Designing a minibinder for the ribonuclease P protein component

The target is the ribonuclease P protein component from Alphaproteobacteria: MTRPAVERLKRRAEFVALSRAKRSTAQPGLVLQAAKRRDLPGPTRPGLTDNAVRIGFTASKKVGGAVQRNRAKRRLRAIADEVLVPHAKSGVDFVLIARAGTLDRRFDDLRTDMEKAMKRLKVWTISDDRNTTPNAHQPSRQDGRGSSE

The starting binder is: NFYLRRRRRRLRREQARYMAQIDAYAALFEEQDKVPVREADDDDPDFQGFLEVTLKLAPVLDQLKDVAELLAQ

Backbone model:
């Protein structure tokens, strides 16, 4: 599998560390925070530094009650799996915060929010394009030109 | 630019106020989380208070970034 492993941040101290890193951006459907993994509390985790993406999810009370907040976090997990994980800069930990608009925003717009947030925080990388790479014997759809995605 | 530097100074003071509040929540959570270590719980009023400050800080950081880019031009 070329997809990196995903680990969840769950401890309150980890969420505090992400806010103290002062690398946050607000989009209409989410807030993204980023921090260097080495700056988070806890023991060094040598086996995780290169391959894992570590992400915490939480939701503002402005989203609504527990049912609404769980739905909003589920939407953010789906967006993270599609967009954040394949593009995450190495050695960076993330938090995604659901906000008032998370439930009402179209899923396509949440994708755009995620991409814009990652680029603004300079944590976007070109992903491996395994699923979007043209067949090696069929570059650019067989016309002698290549297209890589 | 004089107006951008004044705006940056005001935003930096605002950032410092929110960071001081985050530091206060950090100290509170360190005391509460000694044993057992607590997971983040967005039903917890203290954690929601921390999130409220965090969400107020985010646009301040966005505006500081915008001002820094304009000053670099």

Every structure and effect described here comes from prediction, and no binding was measured.

The starting binder is our first reference, the design to beat. D62, in its second helix, hydrogen-bonds to target T25 and the backbone of A26 and forms a salt bridge with R120. Is D62Y tolerated without loss of affinity? No, predicted affinity falls. Tyrosine only grazes R120, and binder K65 and D66 lose that arginine too. A small acid probably anchors this region as a neutral ring cannot.

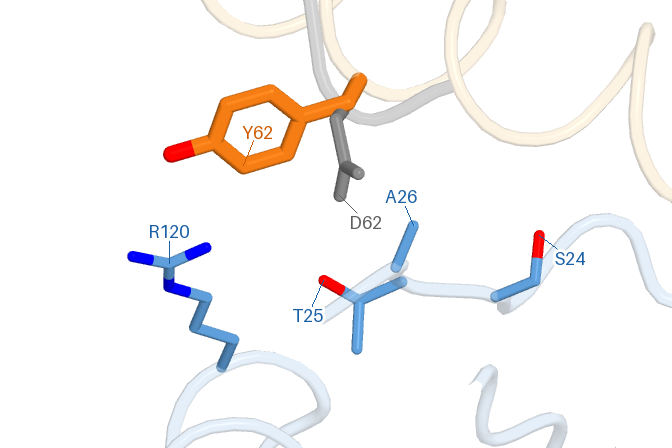
D62Y near target T25, A26 and R120, with the old side chain gray, the new one orange and target residues blue. Here and below, any dashes link polar atoms that lie close in one sampled model; the text goes by what most predictions agree on, which may be fewer bonds.

Binder Q32 hydrogen-bonds to target R12, Q48 to the backbone of A59 and K61, L55 lies against V31 and I97, and L57 brushes S19. What is the verdict on Q32E, Q48T, L55Y and L57R together? Strongly detrimental in the prediction. The variant cannot be placed reliably on the target, so there are no trustworthy contacts to explain why.

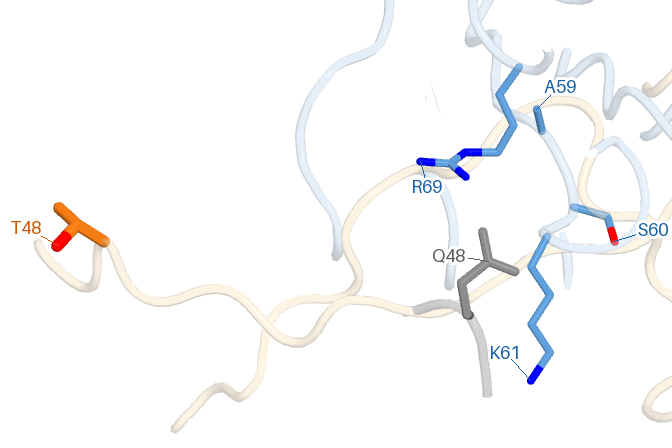
Q48T, overlaid on the earlier design's pose, with target A59, S60, K61 and R69.

Binder D23 pairs with target R20, and F47 rests on R12, F15 and T58. Q15 skims target K22, as A58 does S24, A26 and V31. Do Q15W, D23Q, F47I and A58G make the association less stable? Yes, the modelled association is much less stable. W15 reaches K22, but the R20 salt bridge goes and I47 keeps only R12. These losses may contribute, as may a helix-weakening glycine.

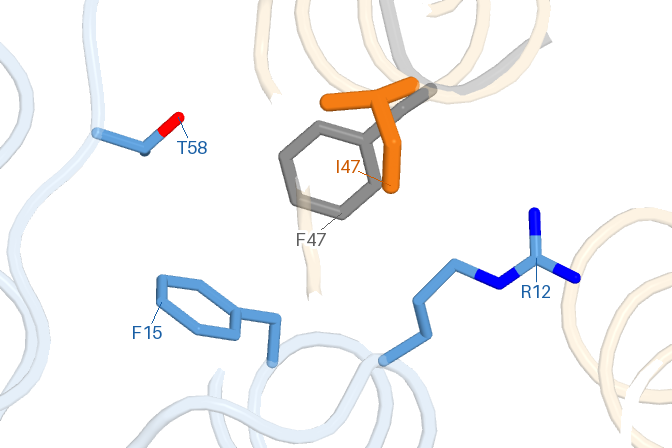
F47I with target R12, F15 and T58.

Binder F29, in the first helix, covers target R12 and V16. Is F29Y tolerated along with D23S, F47M and L55F, at the sites facing R20, F15 and I97? No, computed affinity drops. Y29 keeps its partners and F55 adds S60 and R99, but S23 forms no salt bridge and M47 leaves R12. The added contact apparently cannot offset the losses.

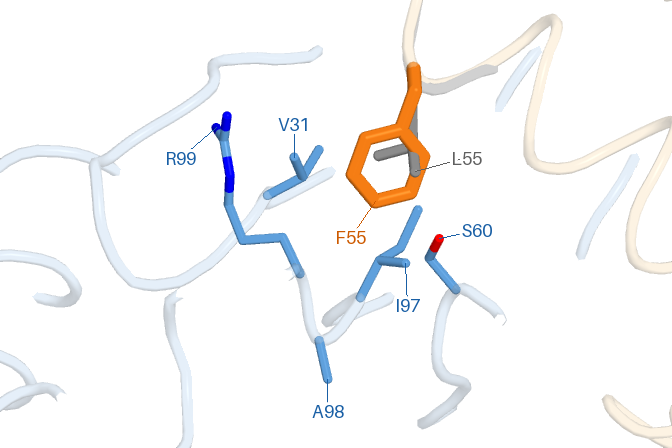
L55F with target V31, S60, I97 and R99.

Binder L51, in the second helix, sits against target T58. How does L51Y fare alone? It is predicted to be detrimental. The ring also reaches I97, but binder I22 loses target S19, A40 loses R12 and Q48 loses S60. The extra bulk may nudge the binder out of position.

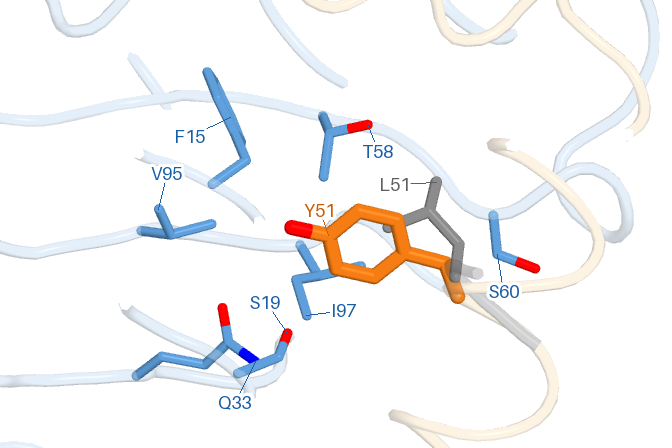
L51Y with target F15, T58, S60 and I97.

Binder R7 has no lasting target contact, V37 leans on target R11, E52 grazes K61 and K65 lies against R120. Do R7L, V37I, E52D and K65Q destabilize the association? No, it is predicted to become more stable, and this variant becomes the reference. L7 stays clear, I37 keeps R11, D52 forms a salt bridge with K62, and Q65 adds a hydrogen bond to the R120 backbone. Shedding positive charge plausibly suits this basic surface, though no single change can be credited.

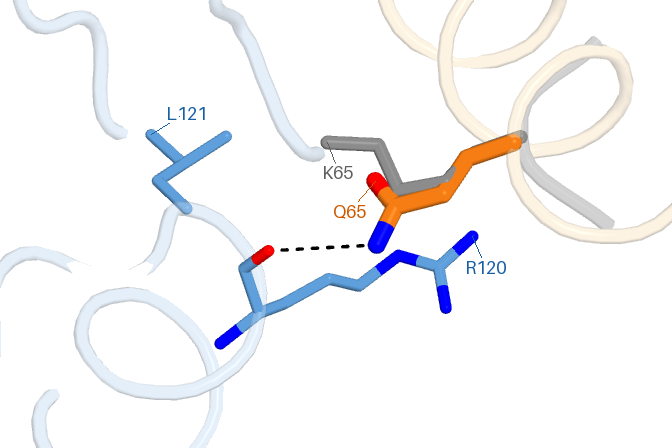
K65Q with target R120 and L121.

Binder Y3, early in the first helix, has no regular partner on the target. Is Y3F tolerated? Yes, with predicted affinity about the same, so the reference stays. Phenylalanine also remains outside the interface, where the missing hydroxyl probably matters little.

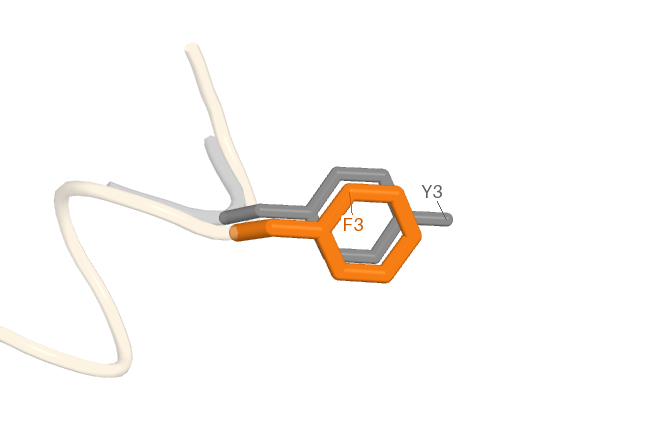
Y3F, with no target residue near enough to draw.

In the binder's loop, R38 makes a backbone hydrogen bond with target R12, E39 touches K10, and D42 bonds to the A59 backbone and pairs with R69 and K73. What is the verdict on R38Y, E39R and D42S, combined with F29Q over R12 and V16? Neutral in the model, and the reference stands. Q29 hydrogen-bonds to R12, while much of the loop's hold disappears. Removing the repulsion between R38 and R12 may compensate, but the contacts do not really explain the tie.

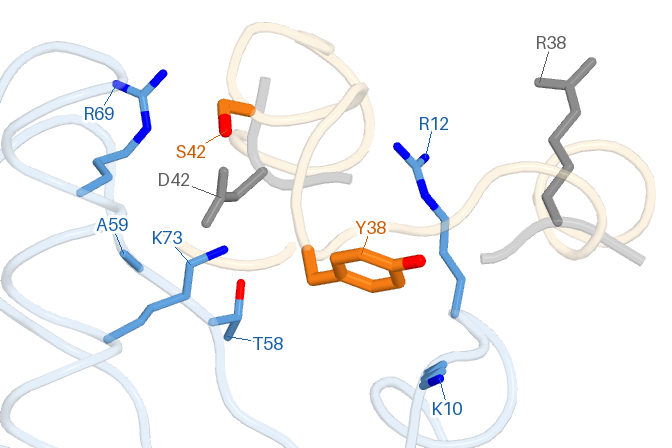
D42S and R38Y with target K10, R12, R69 and K73.

Binder L70, late in the second helix, makes no sustained target contact. Does L70R make the complex less stable? No, computed stability is about the same, and the change is not kept. The arginine finds no partner either, so its charge is probably too remote to matter.

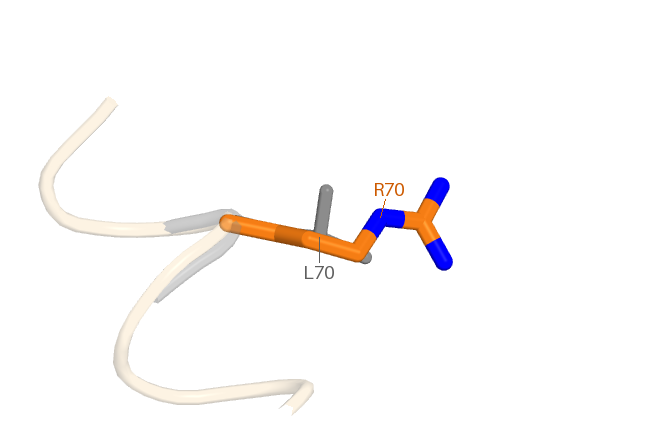
L70R, with no target residue within drawing range.

Binder L61 rests against target K22 and S24. Is L61W tolerated without loss of affinity? No, some predicted affinity is lost. Tryptophan adds R23, L121 and a hydrogen bond to the K22 backbone, but the D52 salt bridge and Q65 hydrogen bond vanish. Accommodating the ring may shift the second helix.

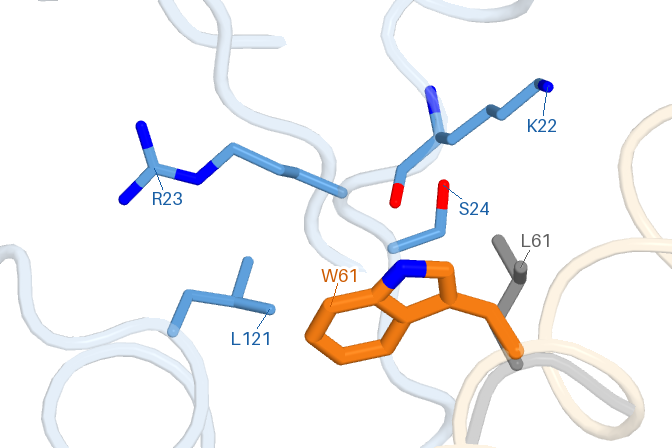
L61W with target K22, R23, S24 and L121.

Binder Q15 skims target K22, M19 lies on R20 and K22, F29 covers R12 and V16, and F47 meets R12, F15 and T58. What of Q15W, M19D, F29E and F47Y? They are predicted to be strongly detrimental, with no dependable binding arrangement emerging. Replacing nonpolar side chains with acids could be costly even on a basic target, but that is conjecture.

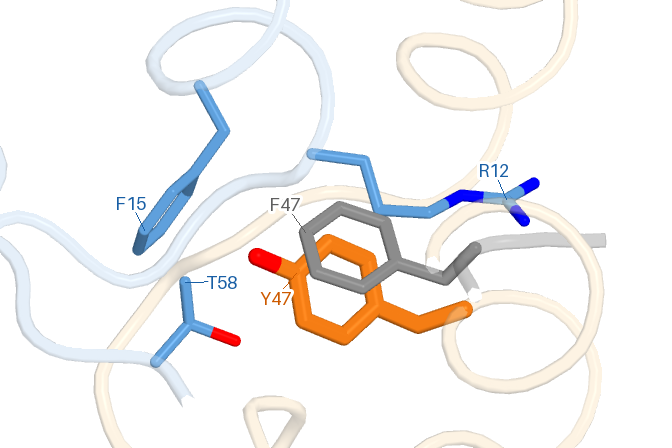
F47Y, superimposed on the earlier design's pose, with target R12, F15 and T58.

Binder T54, in the second helix, hydrogen-bonds to target S19. Does T54Y weaken the association? Yes, greatly, according to the prediction. Tyrosine hydrogen-bonds to S24 and Q33 and reaches I97, but the bond to S19 is gone, and binder I22 and L61 lose S19 and S24 respectively. The site seems to suit a small polar side chain, with a ring wedging its neighbors away.

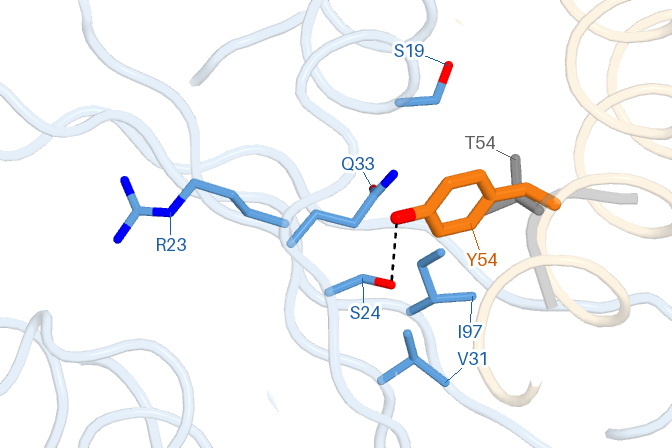
T54Y with target S19, S24, Q33 and I97.

Return to binder F29, lying over target R12 and V16. Is F29W tolerated? Yes, and predicted affinity even improves, making this the new reference. Tryptophan keeps the same partners, and binder D42 gains a hydrogen bond to T58, although the salt bridges from D44 to R12 and D52 to K62 lapse. The broader ring may cover the arginine and valine better; the contacts alone do not settle it.

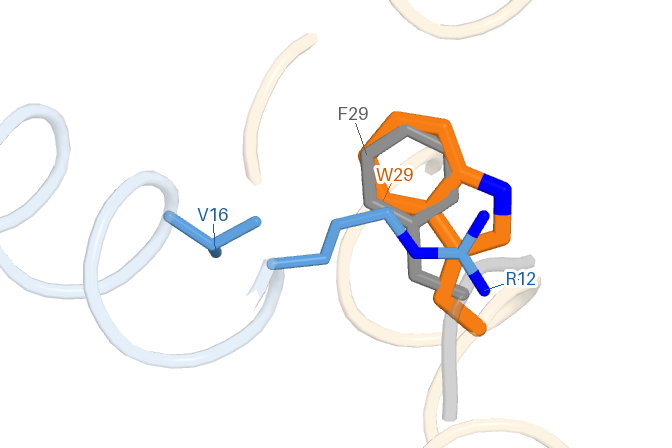
F29W with target R12 and V16.

Binder D42 now holds target T58, A59, R69 and K73, while F47 meets R12 and F15, Q48 bonds to the A59 and K61 backbone, and L51 touches T58. What is the verdict on D42E, F47N, Q48R and L51Y? Strongly detrimental, as modelled. E42 keeps K73 but loses R69, N47 hydrogen-bonds to R12 but leaves F15, and R48 disengages. Y51 reaches F15, and binder T54 loses S19. L51Y already fared worse alone, so it probably shares the blame.

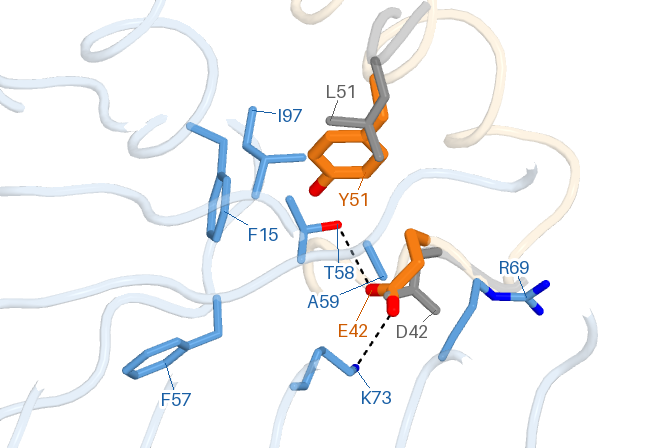
D42E and L51Y with target F15, T58, R69 and K73.

Binder E39 touches target K10, and A40 bonds to the K10 backbone and rests on F15. Do E39K and A40D, with D42S beside R69 and K73 and L51I beside T58, make the association less stable? Yes, computed stability declines. I51 adds S60, but K39 and D40 detach, S42 only brushes R69, and binder Q32, D33 and R38 lose their bonds to R12. Since D42S appeared in a neutral variant, losing A40 is a plausible but unisolated cause.

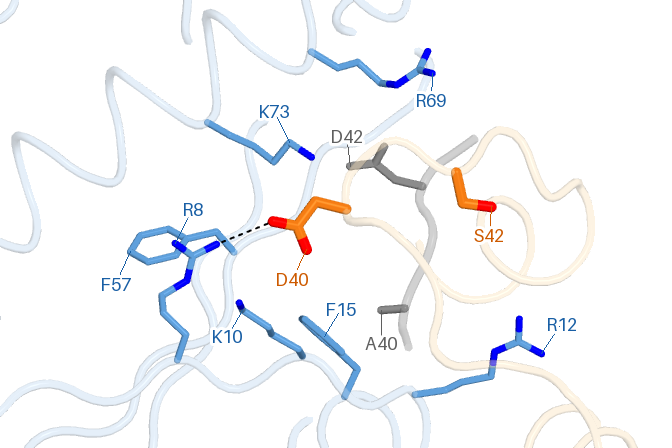
D42S and A40D with target K10, F15, R69 and K73.

Binder L57 only just reaches target S19. Is L57M tolerated? Yes, expected affinity is essentially unchanged, and the reference stays. Methionine is just as peripheral, which probably explains the tie, though binder L61 slips off S24.

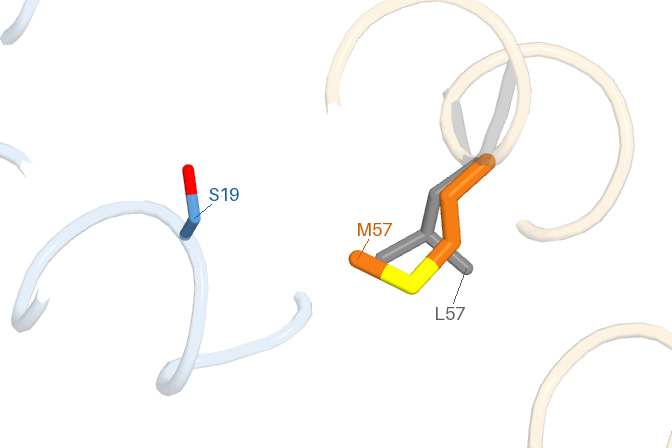
L57M with target S19.

Binder F50 lies across target F15, V16 and S19, while D62, Q65 and D66 surround R120. How do F50V, D62R, Q65L and D66E fare? The prediction is strongly unfavorable. E66 keeps its salt bridge, but V50 hardly reaches V16, L65 lets go, and R62 lies against R120 without the aspartate's bonds. Like-charge repulsion and lost nonpolar cover probably both contribute.

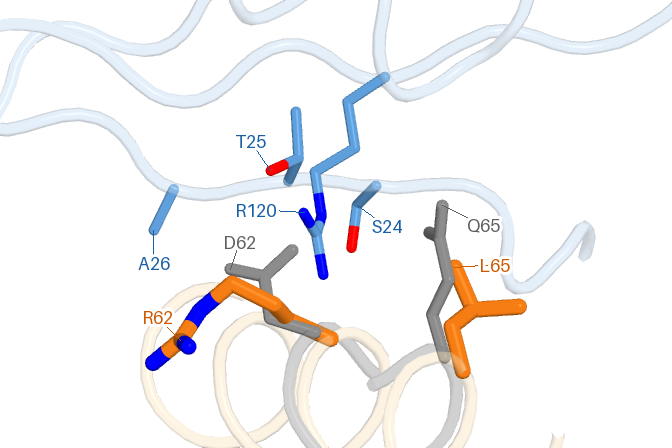
D62R and Q65L with target T25, A26 and R120.

Binder E39 sits against target K10. Does E39R alone destabilize the complex? No, predicted stability is similar, and the change is not adopted. Arginine puts a like charge near K10 at no evident cost, suggesting that this side chain contributes little.

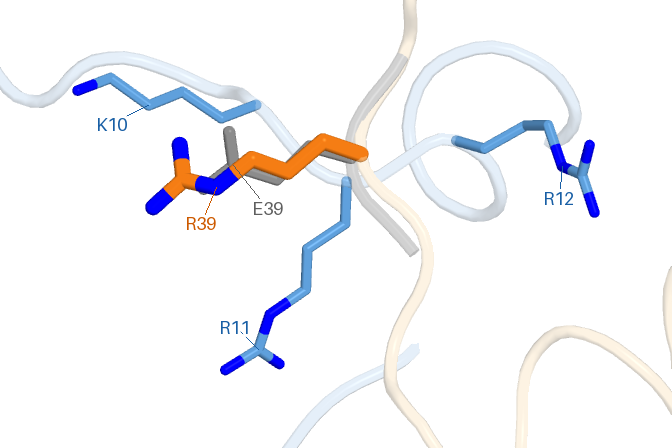
E39R with target K10, R11 and R12.

Binder D23 and D33 form salt bridges with target R20 and R12, F47 rests on R12 and F15, and A58 skims the strand around T25. Are D23H, D33N, F47Y and A58Q tolerated? No, modelled affinity decreases. Q58 hydrogen-bonds to S24 and Y47 to T58, but both salt bridges go and Y47 leaves F15. The new bonds apparently do not repay those losses.

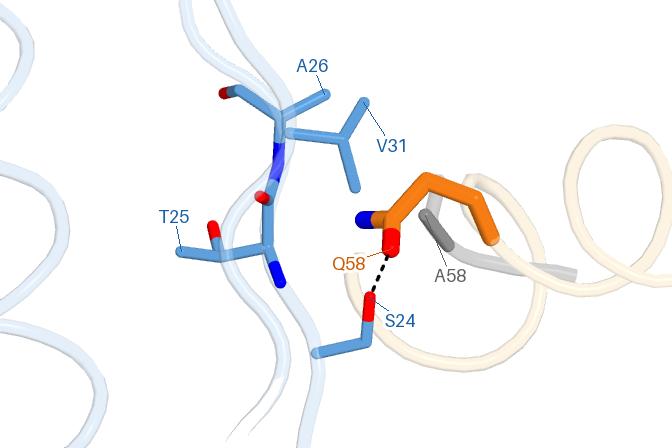
A58Q with target S24, T25, A26 and V31.

The best design carries R7L, F29W, V37I, E52D and K65Q. It has a confidently modelled interface and is predicted to bind far better than the start.

Its sequence is: NFYLRRLRRRLRREQARYMAQIDAYAALWEEQDKVPIREADDDDPDFQGFLDVTLKLAPVLDQLQDVAELLAQ

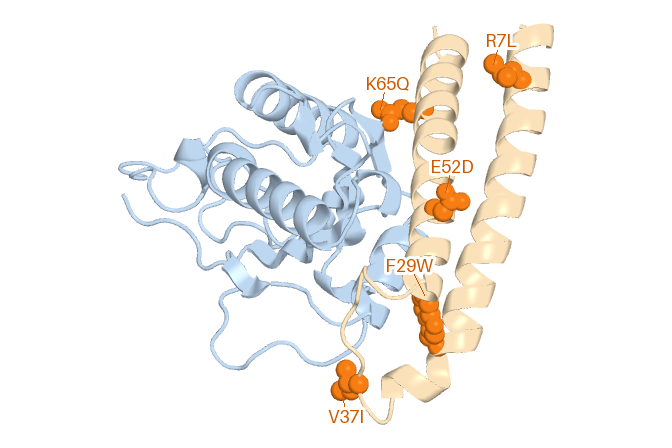
The final complex, target pale blue and binder pale orange, with side chains that differ from the start as orange spheres.

The predictions favor a binder that covers target R12, F15 and V16 with aromatic rings: tryptophan at position 29 and, on the evidence of combined changes only, phenylalanine at 47 and 50. Around target R120 they favor aspartate at 62, supported by Q65 and an acid at 66. Binder D23 and D33, facing R20 and R12, look worth keeping, as do the backbone contacts of A40 and Q48. D42 pairs with R69 and K73, although one variant loses it without predicted cost. Binder positions 3, 39, 57 and 70 accept the single changes tried.

Along the second helix, the predictions favor a small hydrogen-bonding threonine at 54 and leucines at 51 and 61. Avoid large rings at those positions and at 62: even where they reach more of the target, they displace existing contacts and lower predicted affinity.